A binder for this site on an amniote adenylosuccinate synthetase faced a problem of mixed chemistry. The largely helical surface set a positive arginine among acidic and amide side chains, with hydrophobic patches around them. Covering such polar groups strips them of water, a cost that suitable partners have to repay.

The target sequence was: MTLTNVVLCSLALTKLDILDVLDEIKIGVAYKLGGKRIPYFPANQEILQKVEVEYETMPGWKTDTTGARKWEDLPPKAQNYIRCVENHVGVPVKWVGVGKSRESMIQLF

The starting binder was a nanobody: QVQLVESGGGLVQVGGSLRLSCVVSGSIDSKYTTGWYRQAPGKRREMVADINYRGIIRYAGSVKGRFTISRDNAKKTSYLQMNNVKPEDTGVYYCRLFHPDDYWGQGTQVTVSS

In silico complex, binder last:
């Protein structure tokens, strides 16, 4: 845990609507070295060249979310994506943005 | 082959209490969010509460202060304690599990009578 992570109580996940058109969405969940997960991102440049990102692939929702204003308006696959992001980051998502205006920010709790 | 089985539904009088359970079967790690949704006749399914593996809890405003969600990772079970129930709490309650795949139970009926 770093000091920057300790000050966050909740997150805003913006521009969710950009993902609306994707067939699949990839979330980087771990770093790998030699095919094995590593707990830290290496500082050594020679080792860094060998690091791979492990992705978790989730299905896209292929649905226009820009009209969504509450949690229940979001497609189930988008709801699952948001919760899975929370599980990996360890901080709850309070707001989700689906457009450019303040009215397109969905407050989740 | 992950399955969610709800139990504990039934008839309850206004102001009464009921406890719902959801058991997860199958091989799955504990790093998931699980929760409860409900659907009244003629309405959309709505979120009631959820809890993640770190113990972060959320409630719908309509149930906050009356319902309590908890989980027992050893038993792969979540619980929804429903206190001071109201007629608007009537509906089918579904267990949901957020793990890269999205899982739903078959639902359990809760009917609040006056």
């Amino acid at each position: 845990m770093t000091l920057t992570n300790v000050v966050l109580c909740s997150l805003a996940l913006t521009k969710l609507d950009i993902l609306d058109v994707l067939d699949e969405i990839k979330i980087g969940v771990a770093y790998k070295l030699g095919g094995k997960r590593i707990p830290y991102f290496p500082a050594n440049q020679e080792i860094l060249q060998k690091v791979e990102v492990e992705y978790e692939t989730m299905p896209g929702w292929k649905t226009d979310t820009t009209g969504a204003r509450k949690w229940e308006d979001l497609p189930p696959k988008a709801q699952n994506y948001i919760r899975c992001v929370e599980n990996h980051v360890g901080v709850p998502v309070k707001w989700v943005g689906v457009g450019k205006s303040r009215e397109s920010m969905i407050q989740l709790f | 082959q992950v399955q969610l089985v709800e139990s504990g539904g039934g008839l309850v009088q206004v102001g009464g209490s009921l406890r719902l359970s959801c058991v997860v079967s199958g091989s799955i790690d504990s790093k998931y969010t699980t929760g409860w949704y409900r659907q009244a006749p003629g309405k959309r399914r709505e979120m009631v509460a959820d809890i993640n593996y770190r113990g972060i809890i959320r409630y719908a405003g309509s149930v906050k202060g009356r319902f309590t969600i908890s989980r027992d990772n050893a038993k792969k079970t979540s619980y929804l304690q429903m206190n001071n129930v109201k007629p608007e709490d009537t509906g089918v309650y579904y267990c949901r599990l957020f793990h890269p795949d999205d899982y739903w139970g078959q639902g359990t009926q809760v009917t609040v009578s006056s």

Both chains were numbered sequentially, without an antibody numbering scheme. The binder's CDR loops gathered around the target helix bearing Q79, N80, R83, E86 and N87, while its framework met target W71, E72 and D73. All structures and binding outcomes here were estimated by computation, and none was measured.

## Mutant 1: D102N

Binder D102, in CDR3, rested against target N80. With D102N made, binding was predicted to be comparable, so the start remained the best design so far. The asparagine only grazed target P76, K77 and N80. The aspartate had formed no salt bridge, which may be why its charge seemed dispensable.

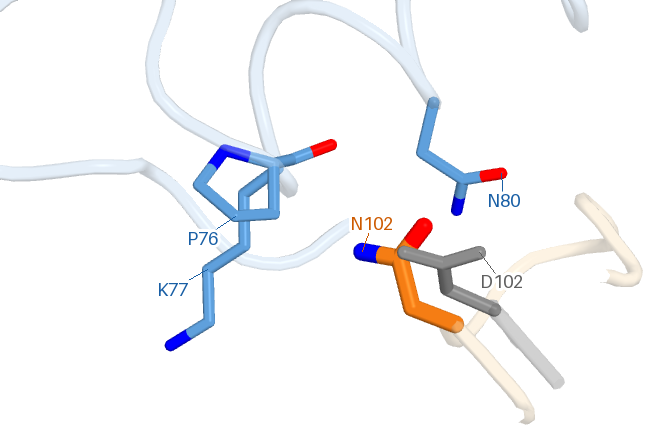
D102N is shown near target P76, K77 and N80, with the old side chain gray, the new one orange and target residues blue. Each close-up shows one of several predicted models, with close polar atoms joined by dashes; the description keeps to bonds found in a majority of the models.

## Mutant 2: R96W

Binder R96, in CDR3, hydrogen-bonded to target Q79 and the backbone of P76. For R96W, predicted binding was lower, and the mutation was dropped. Tryptophan lay against target R83 without replacing those bonds, and binder Y37 lost its hydrogen bond to target W71. A rigid ring probably could not reach the acceptors available to a long, flexible arginine.

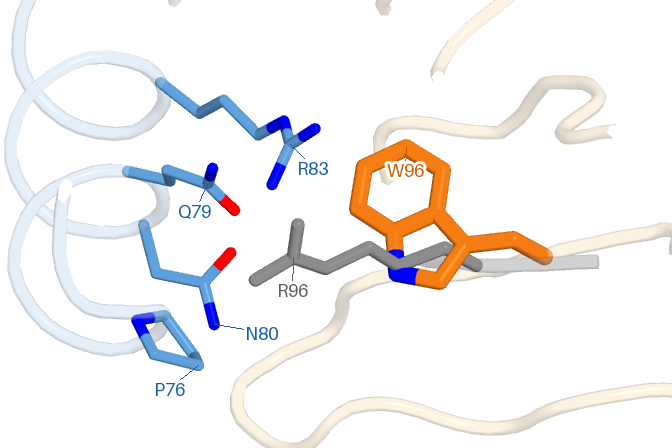
R96W is shown with target P76, Q79, N80 and R83.

## Mutant 3: R58M and F98D

Binder R58, in CDR2, formed a salt bridge with target E86 and touched R83 and F109. Binder F98, in CDR3, lay across target Q79, N80 and R83. Computationally, the binder carrying R58M and F98D compared very unfavorably with the start and was discarded. No reliable pose emerged. Losing the salt bridge or replacing a packed ring with a charge could each have been costly, but the pair did not separate them.

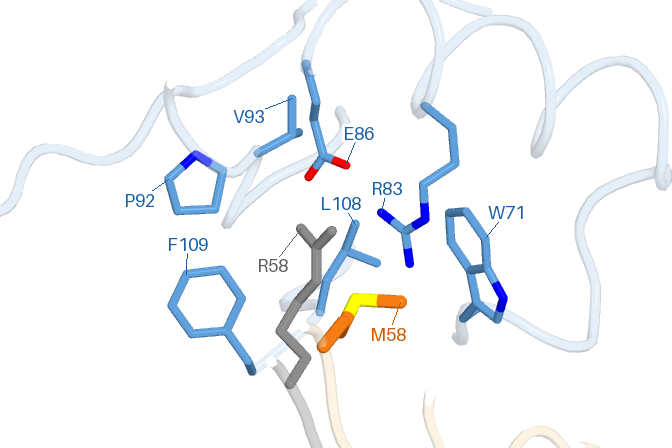
R58M is shown with target W71, R83, E86, P92 and F109 among its neighbors.

## Mutant 4: P100Y

Binder P100, in CDR3, touched target E56, and its backbone hydrogen-bonded to target N80. When it came to P100Y, predicted binding stayed where it was, and proline was retained. Tyrosine hydrogen-bonded to target E56 and reached M58, but the backbone bond disappeared, as did the bond from binder T33 to target N87. Gains and losses may have cancelled.

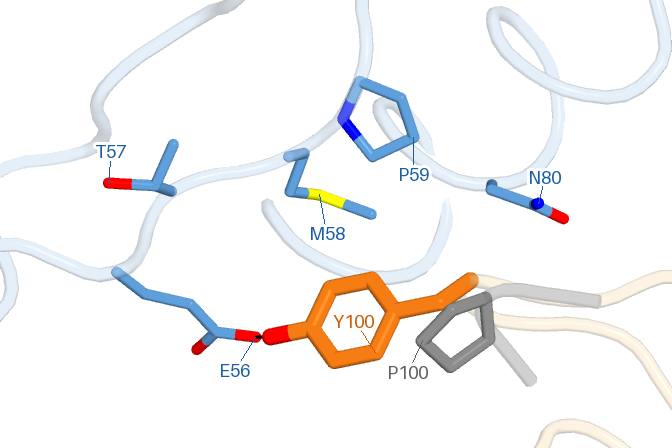
P100Y is shown near target E56, M58 and N80, with the old binder laid onto the new pose.

## Mutant 5: P100L

P100L replaced the same proline, beside target E56 and N80, with a branched hydrocarbon. What it did was leave predicted binding as it was, so it was not kept. Leucine settled against target P59, and the backbone bond to N80 was again absent. The position seemed to accept different shapes without rewarding hydrophobic bulk alone.

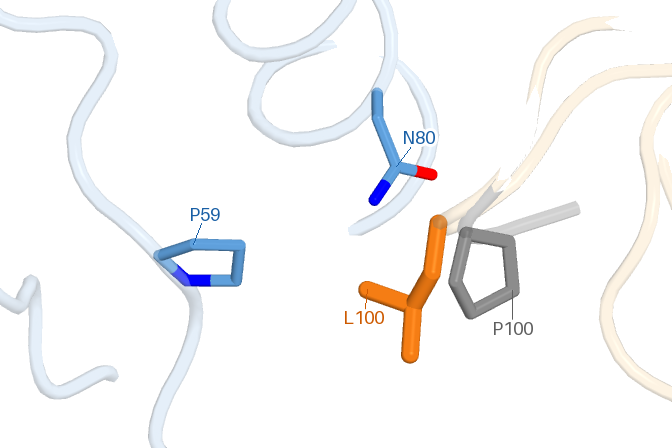
P100L is shown near target P59 and N80, with the old binder laid onto the new pose.

## Mutant 6: R58H

Binder R58 paired with target E86 and touched F109, but also sat close to the positive target R83. R58H gave a likely better binder, which became the best design so far. Histidine hydrogen-bonded to E86 and packed against R83, E86 and F109. Being mostly neutral, it probably preserved a partner for the acid while relieving repulsion between the arginines.

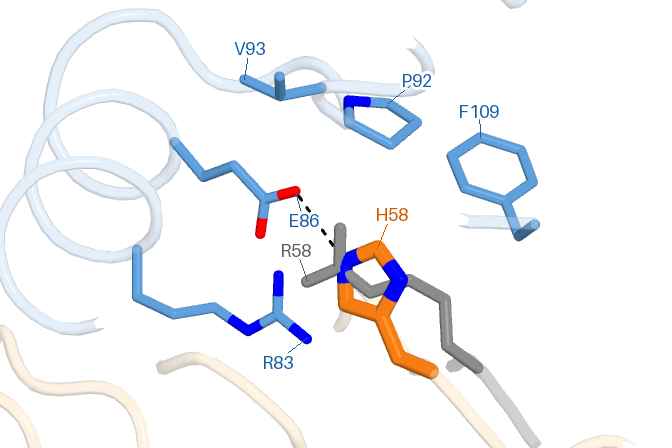
R58H is shown with target R83, E86, P92, V93 and F109.

## Mutant 7: H58R and F98W

H58R reversed the histidine that bonded to target E86, while F98W enlarged the ring over target Q79, N80 and R83. With both made, binding was expected to be far poorer, and neither was kept. Arginine again approached target R83, now without a salt bridge to E86. Tryptophan reached target W71 and hydrogen-bonded to N80, while binder R96 lost its bond to target P76. The reversal probably explained part of the decline, leaving tryptophan's share uncertain.

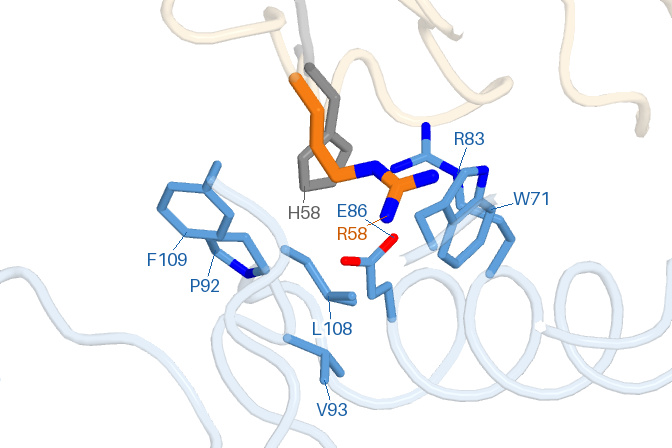
H58R is shown with target W71, R83, E86 and F109 among its neighbors.

## Mutant 8: D102N

In the design carrying H58, binder D102 only brushed target P76 and N80. For D102N in this setting, predicted binding was steady, and aspartate stayed. Asparagine made similarly faint contact with target P76, K77 and N80, consistent with a position at the edge of the interface.

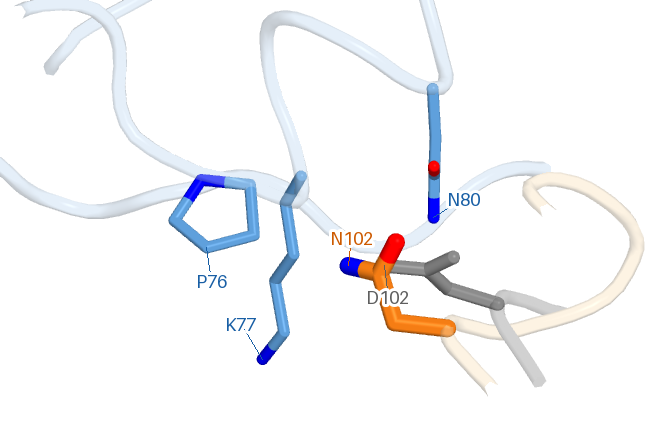
D102N is shown with target P76, K77 and N80.

## Mutant 9: R54Q and P100R

Binder R54, in CDR2, hydrogen-bonded to the backbone of target N87 and H88 and touched G90, while binder P100 met target E56 and N80. Computationally, the binder carrying R54Q and P100R bound comparably to the best design so far and was set aside. Glutamine held on to target N87, and the new arginine bonded to the backbone of target T57. Binder K31 gained a salt bridge with target E56, but hydrogen bonds from binder T33, Y53 and R96 were lost, suggesting an even trade.

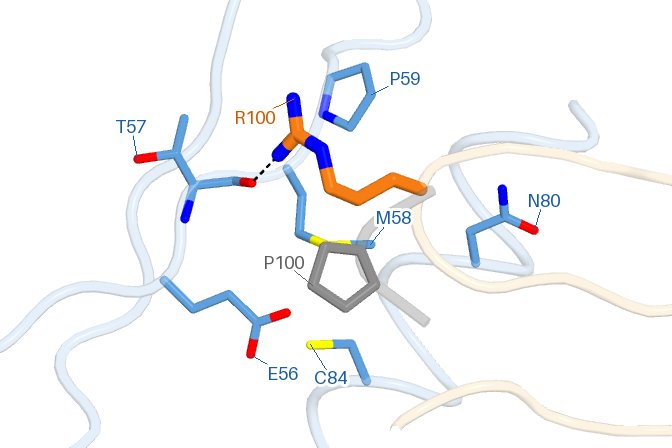
P100R is shown with target E56, T57, P59 and N80 among its neighbors.

## Mutant 10: F98M and P100Y

F98M replaced the ring over target Q79, N80 and R83, and P100Y replaced the proline beside target E56 and N80. With this pair, predicted binding got better, and both joined H58 in the best design so far. Methionine covered target N80 and R83. Tyrosine packed against target E56, M58, C84 and H88, hydrogen-bonded to H88 and preserved the backbone bond to N80.

P100Y alone had made little difference in the starting design. Flexible methionine may have let tyrosine seat more fully, but F98M was never tested alone and H58 was also present, so neither mutation could take sole credit.

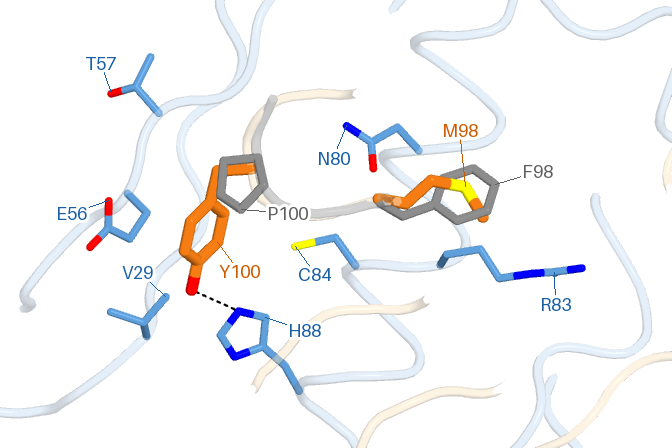
P100Y and F98M are shown with target E56, N80, R83, C84 and H88 among their neighbors.

## Mutant 11: D50K and R96K

Binder D50, in CDR2, formed a salt bridge with target R83, and binder R96 bonded to target P76 and Q79. What D50K and R96K did together was sharply reduce predicted binding, so both were dropped. The complex could not be modelled with confidence. A positive charge facing R83 was a plausible cause, although lysine's shorter reach at 96 might have contributed.

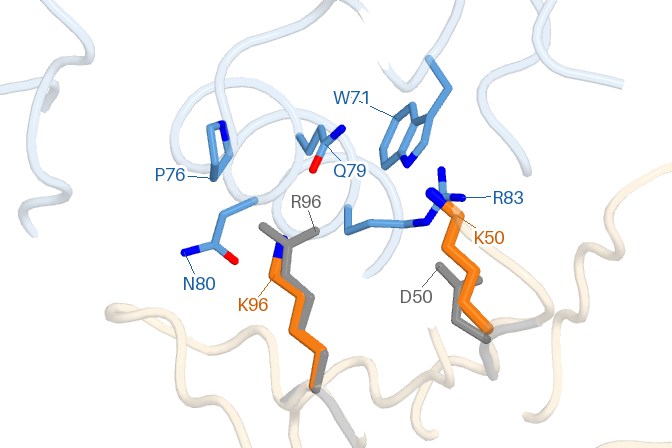
D50K and R96K are shown near target P76, Q79 and R83, with the mutant laid onto the earlier design's pose.

## Mutant 12: N52R and D102N

Binder N52, in CDR2, hydrogen-bonded to target N87, while binder D102 skimmed target P76 and N80. N52R with D102N gave a likely much poorer binder, which was discarded. Arginine gained a salt bridge with target E86 but lost the N87 bond and came close to R83. N102 rested against target N80. Since D102N alone had twice been neutral, suspicion fell on the bulky positive charge at 52.

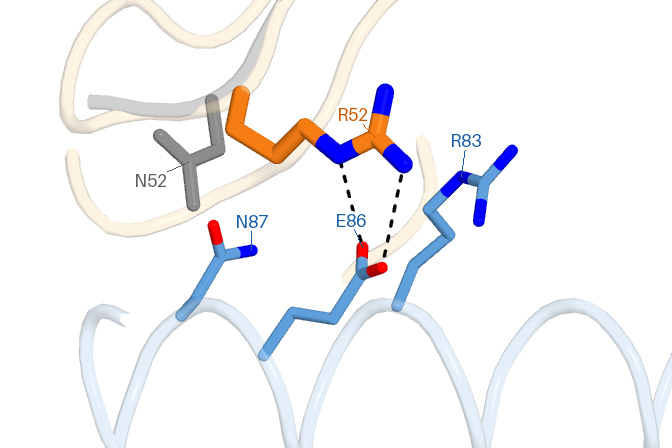
N52R is shown with target R83, E86 and N87.

## Mutant 13: R54H

Binder R54 reached the backbone of target N87 and H88 and lay against G90. With R54H made, binding was expected to be comparable, and arginine stayed. Histidine kept the N87 backbone bond and the G90 contact but gave up H88, suggesting that arginine's full length was unnecessary.

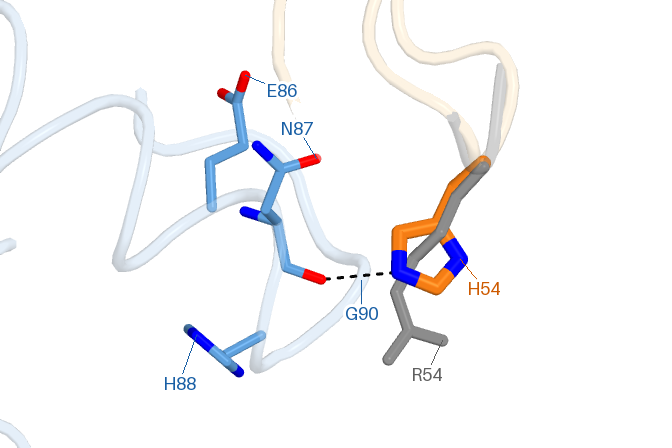
R54H is shown with target E86, N87, H88 and G90.

## Mutant 14: D50N and N52D

D50N neutralized the binder's partner for target R83, and N52D placed an acid on the side chain that bonded to target N87. For this swap, predicted binding was far lower, and it was rejected. No dependable pose was found. The net charge was unchanged, so its placement probably mattered: the swap removed the acid paired with R83 and may have put one too near target E86.

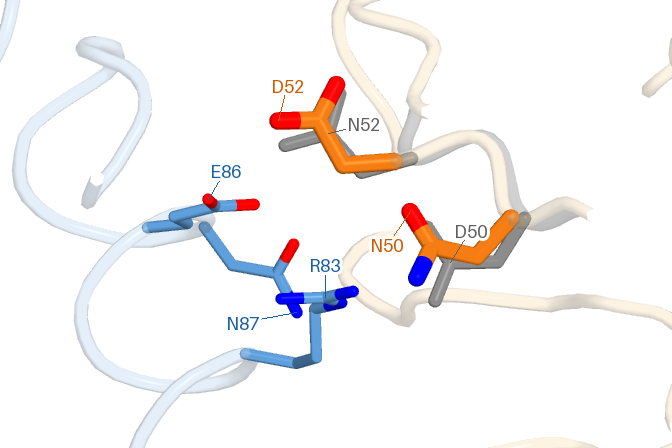
N52D and D50N are shown near target R83, E86 and N87, with the mutant laid onto the earlier design's pose.

## Mutant 15: Y32D and M98H

Binder Y32, in CDR1, scarcely reached target N87, whereas binder M98 covered target N80 and R83. Computationally, the binder carrying Y32D and M98H bound comparably to the best design so far and was not adopted. Aspartate found no lasting target contact, and histidine hydrogen-bonded to target N80. Binder K31 paired with target E56, perhaps offsetting hydrogen bonds lost by binder T33, Y53 and R96.

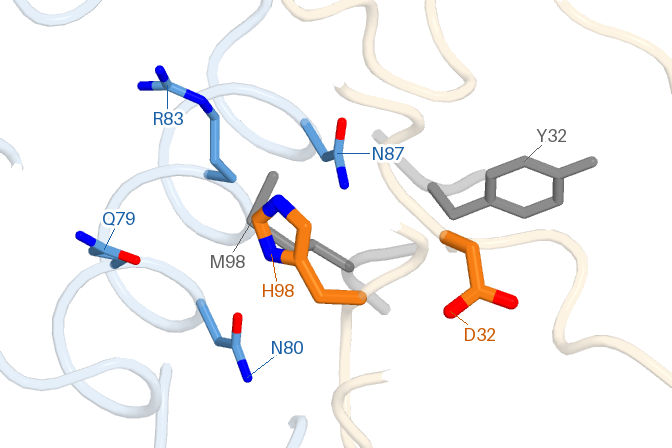
M98H and Y32D are shown with target Q79, N80, R83 and N87.

## Mutant 16: R96W and Y100F

R96W replaced the arginine bonded to target P76 and Q79, and Y100F removed the hydroxyl from the tyrosine bonded to target H88. With these mutations, predicted binding got much worse, and neither was kept. Tryptophan hardly touched target N80 and R83. Phenylalanine packed against target I27, V29, E56, M58 and C84 but lost the bonds to H88 and N80. R96W had already been unfavorable alone, so the hydroxyl's own value remained unclear.

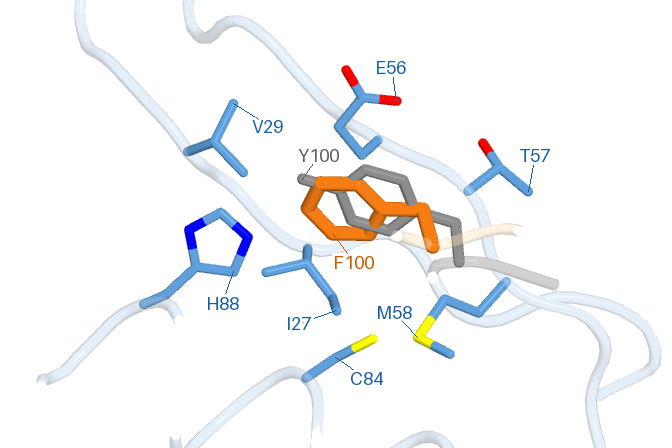
Y100F is shown with target I27, V29, E56, M58, C84 and H88 among its neighbors.

## Mutant 17: R54Q

R54Q, this time alone, shortened the binder side chain that bonded to the backbone of target N87 and H88. What it did was leave predicted binding as it was, and arginine was retained. Glutamine only brushed target E86, N87 and G90, so arginine's bonds apparently added little.

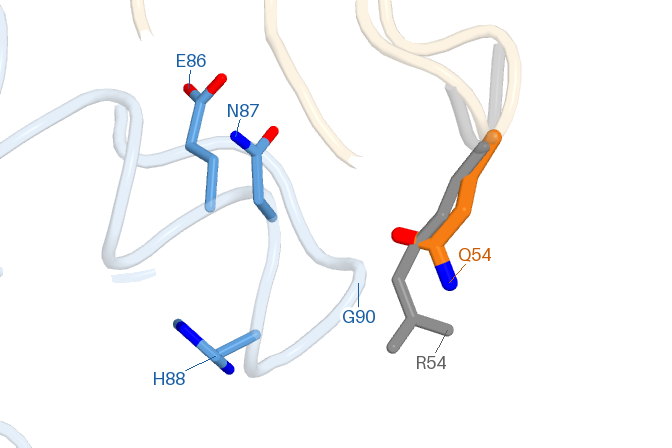
R54Q is shown with target E86, N87, H88 and G90.

## What the target asked of a binder

The best design overall was mutant 10, carrying R58H, F98M and P100Y. It was predicted to bind far better than the start, although its modelled interface was only moderately confident.

Its sequence was: QVQLVESGGGLVQVGGSLRLSCVVSGSIDSKYTTGWYRQAPGKRREMVADINYRGIIHYAGSVKGRFTISRDNAKKTSYLQMNNVKPEDTGVYYCRLMHYDDYWGQGTQVTVSS

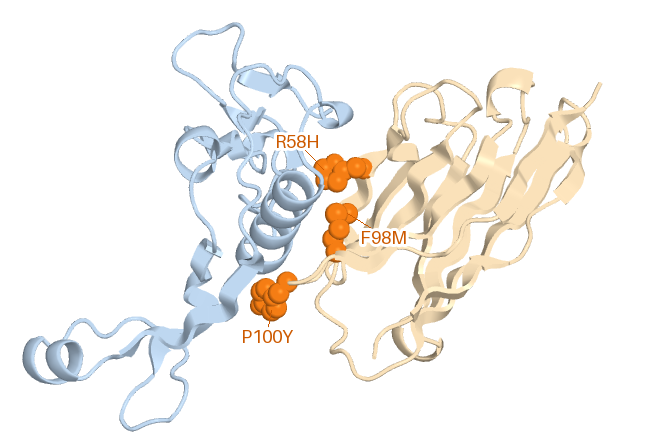
The whole final complex is shown with the target pale blue, the binder pale orange and the side chains that differ from the start as orange spheres.

The predictions favored arranging the binder around target R83, with an acid at 50 to pair with it, a small neutral amide at 52 for target N87, and histidine at 58 to bond to target E86 and pack against F109. The evidence for 50 and 52 came from paired mutations and was less direct.

In CDR3, they favored arginine at 96 for target P76 and Q79, and methionine at 98 together with tyrosine at 100, whose ring reached target M58, C84 and H88. Binder Y37, R44, E46 and M47 contacted the target's W71 to D73 stretch but were never varied. Positions 54 and 102 tolerated the polar replacements tried, and histidine at 98 was tolerated alongside Y32D.

The predictions argued against tryptophan at 96, against moving the acid from 50, and against positive side chains at 50, 52 or 58, close to target R83, even when they offered a salt bridge to E86.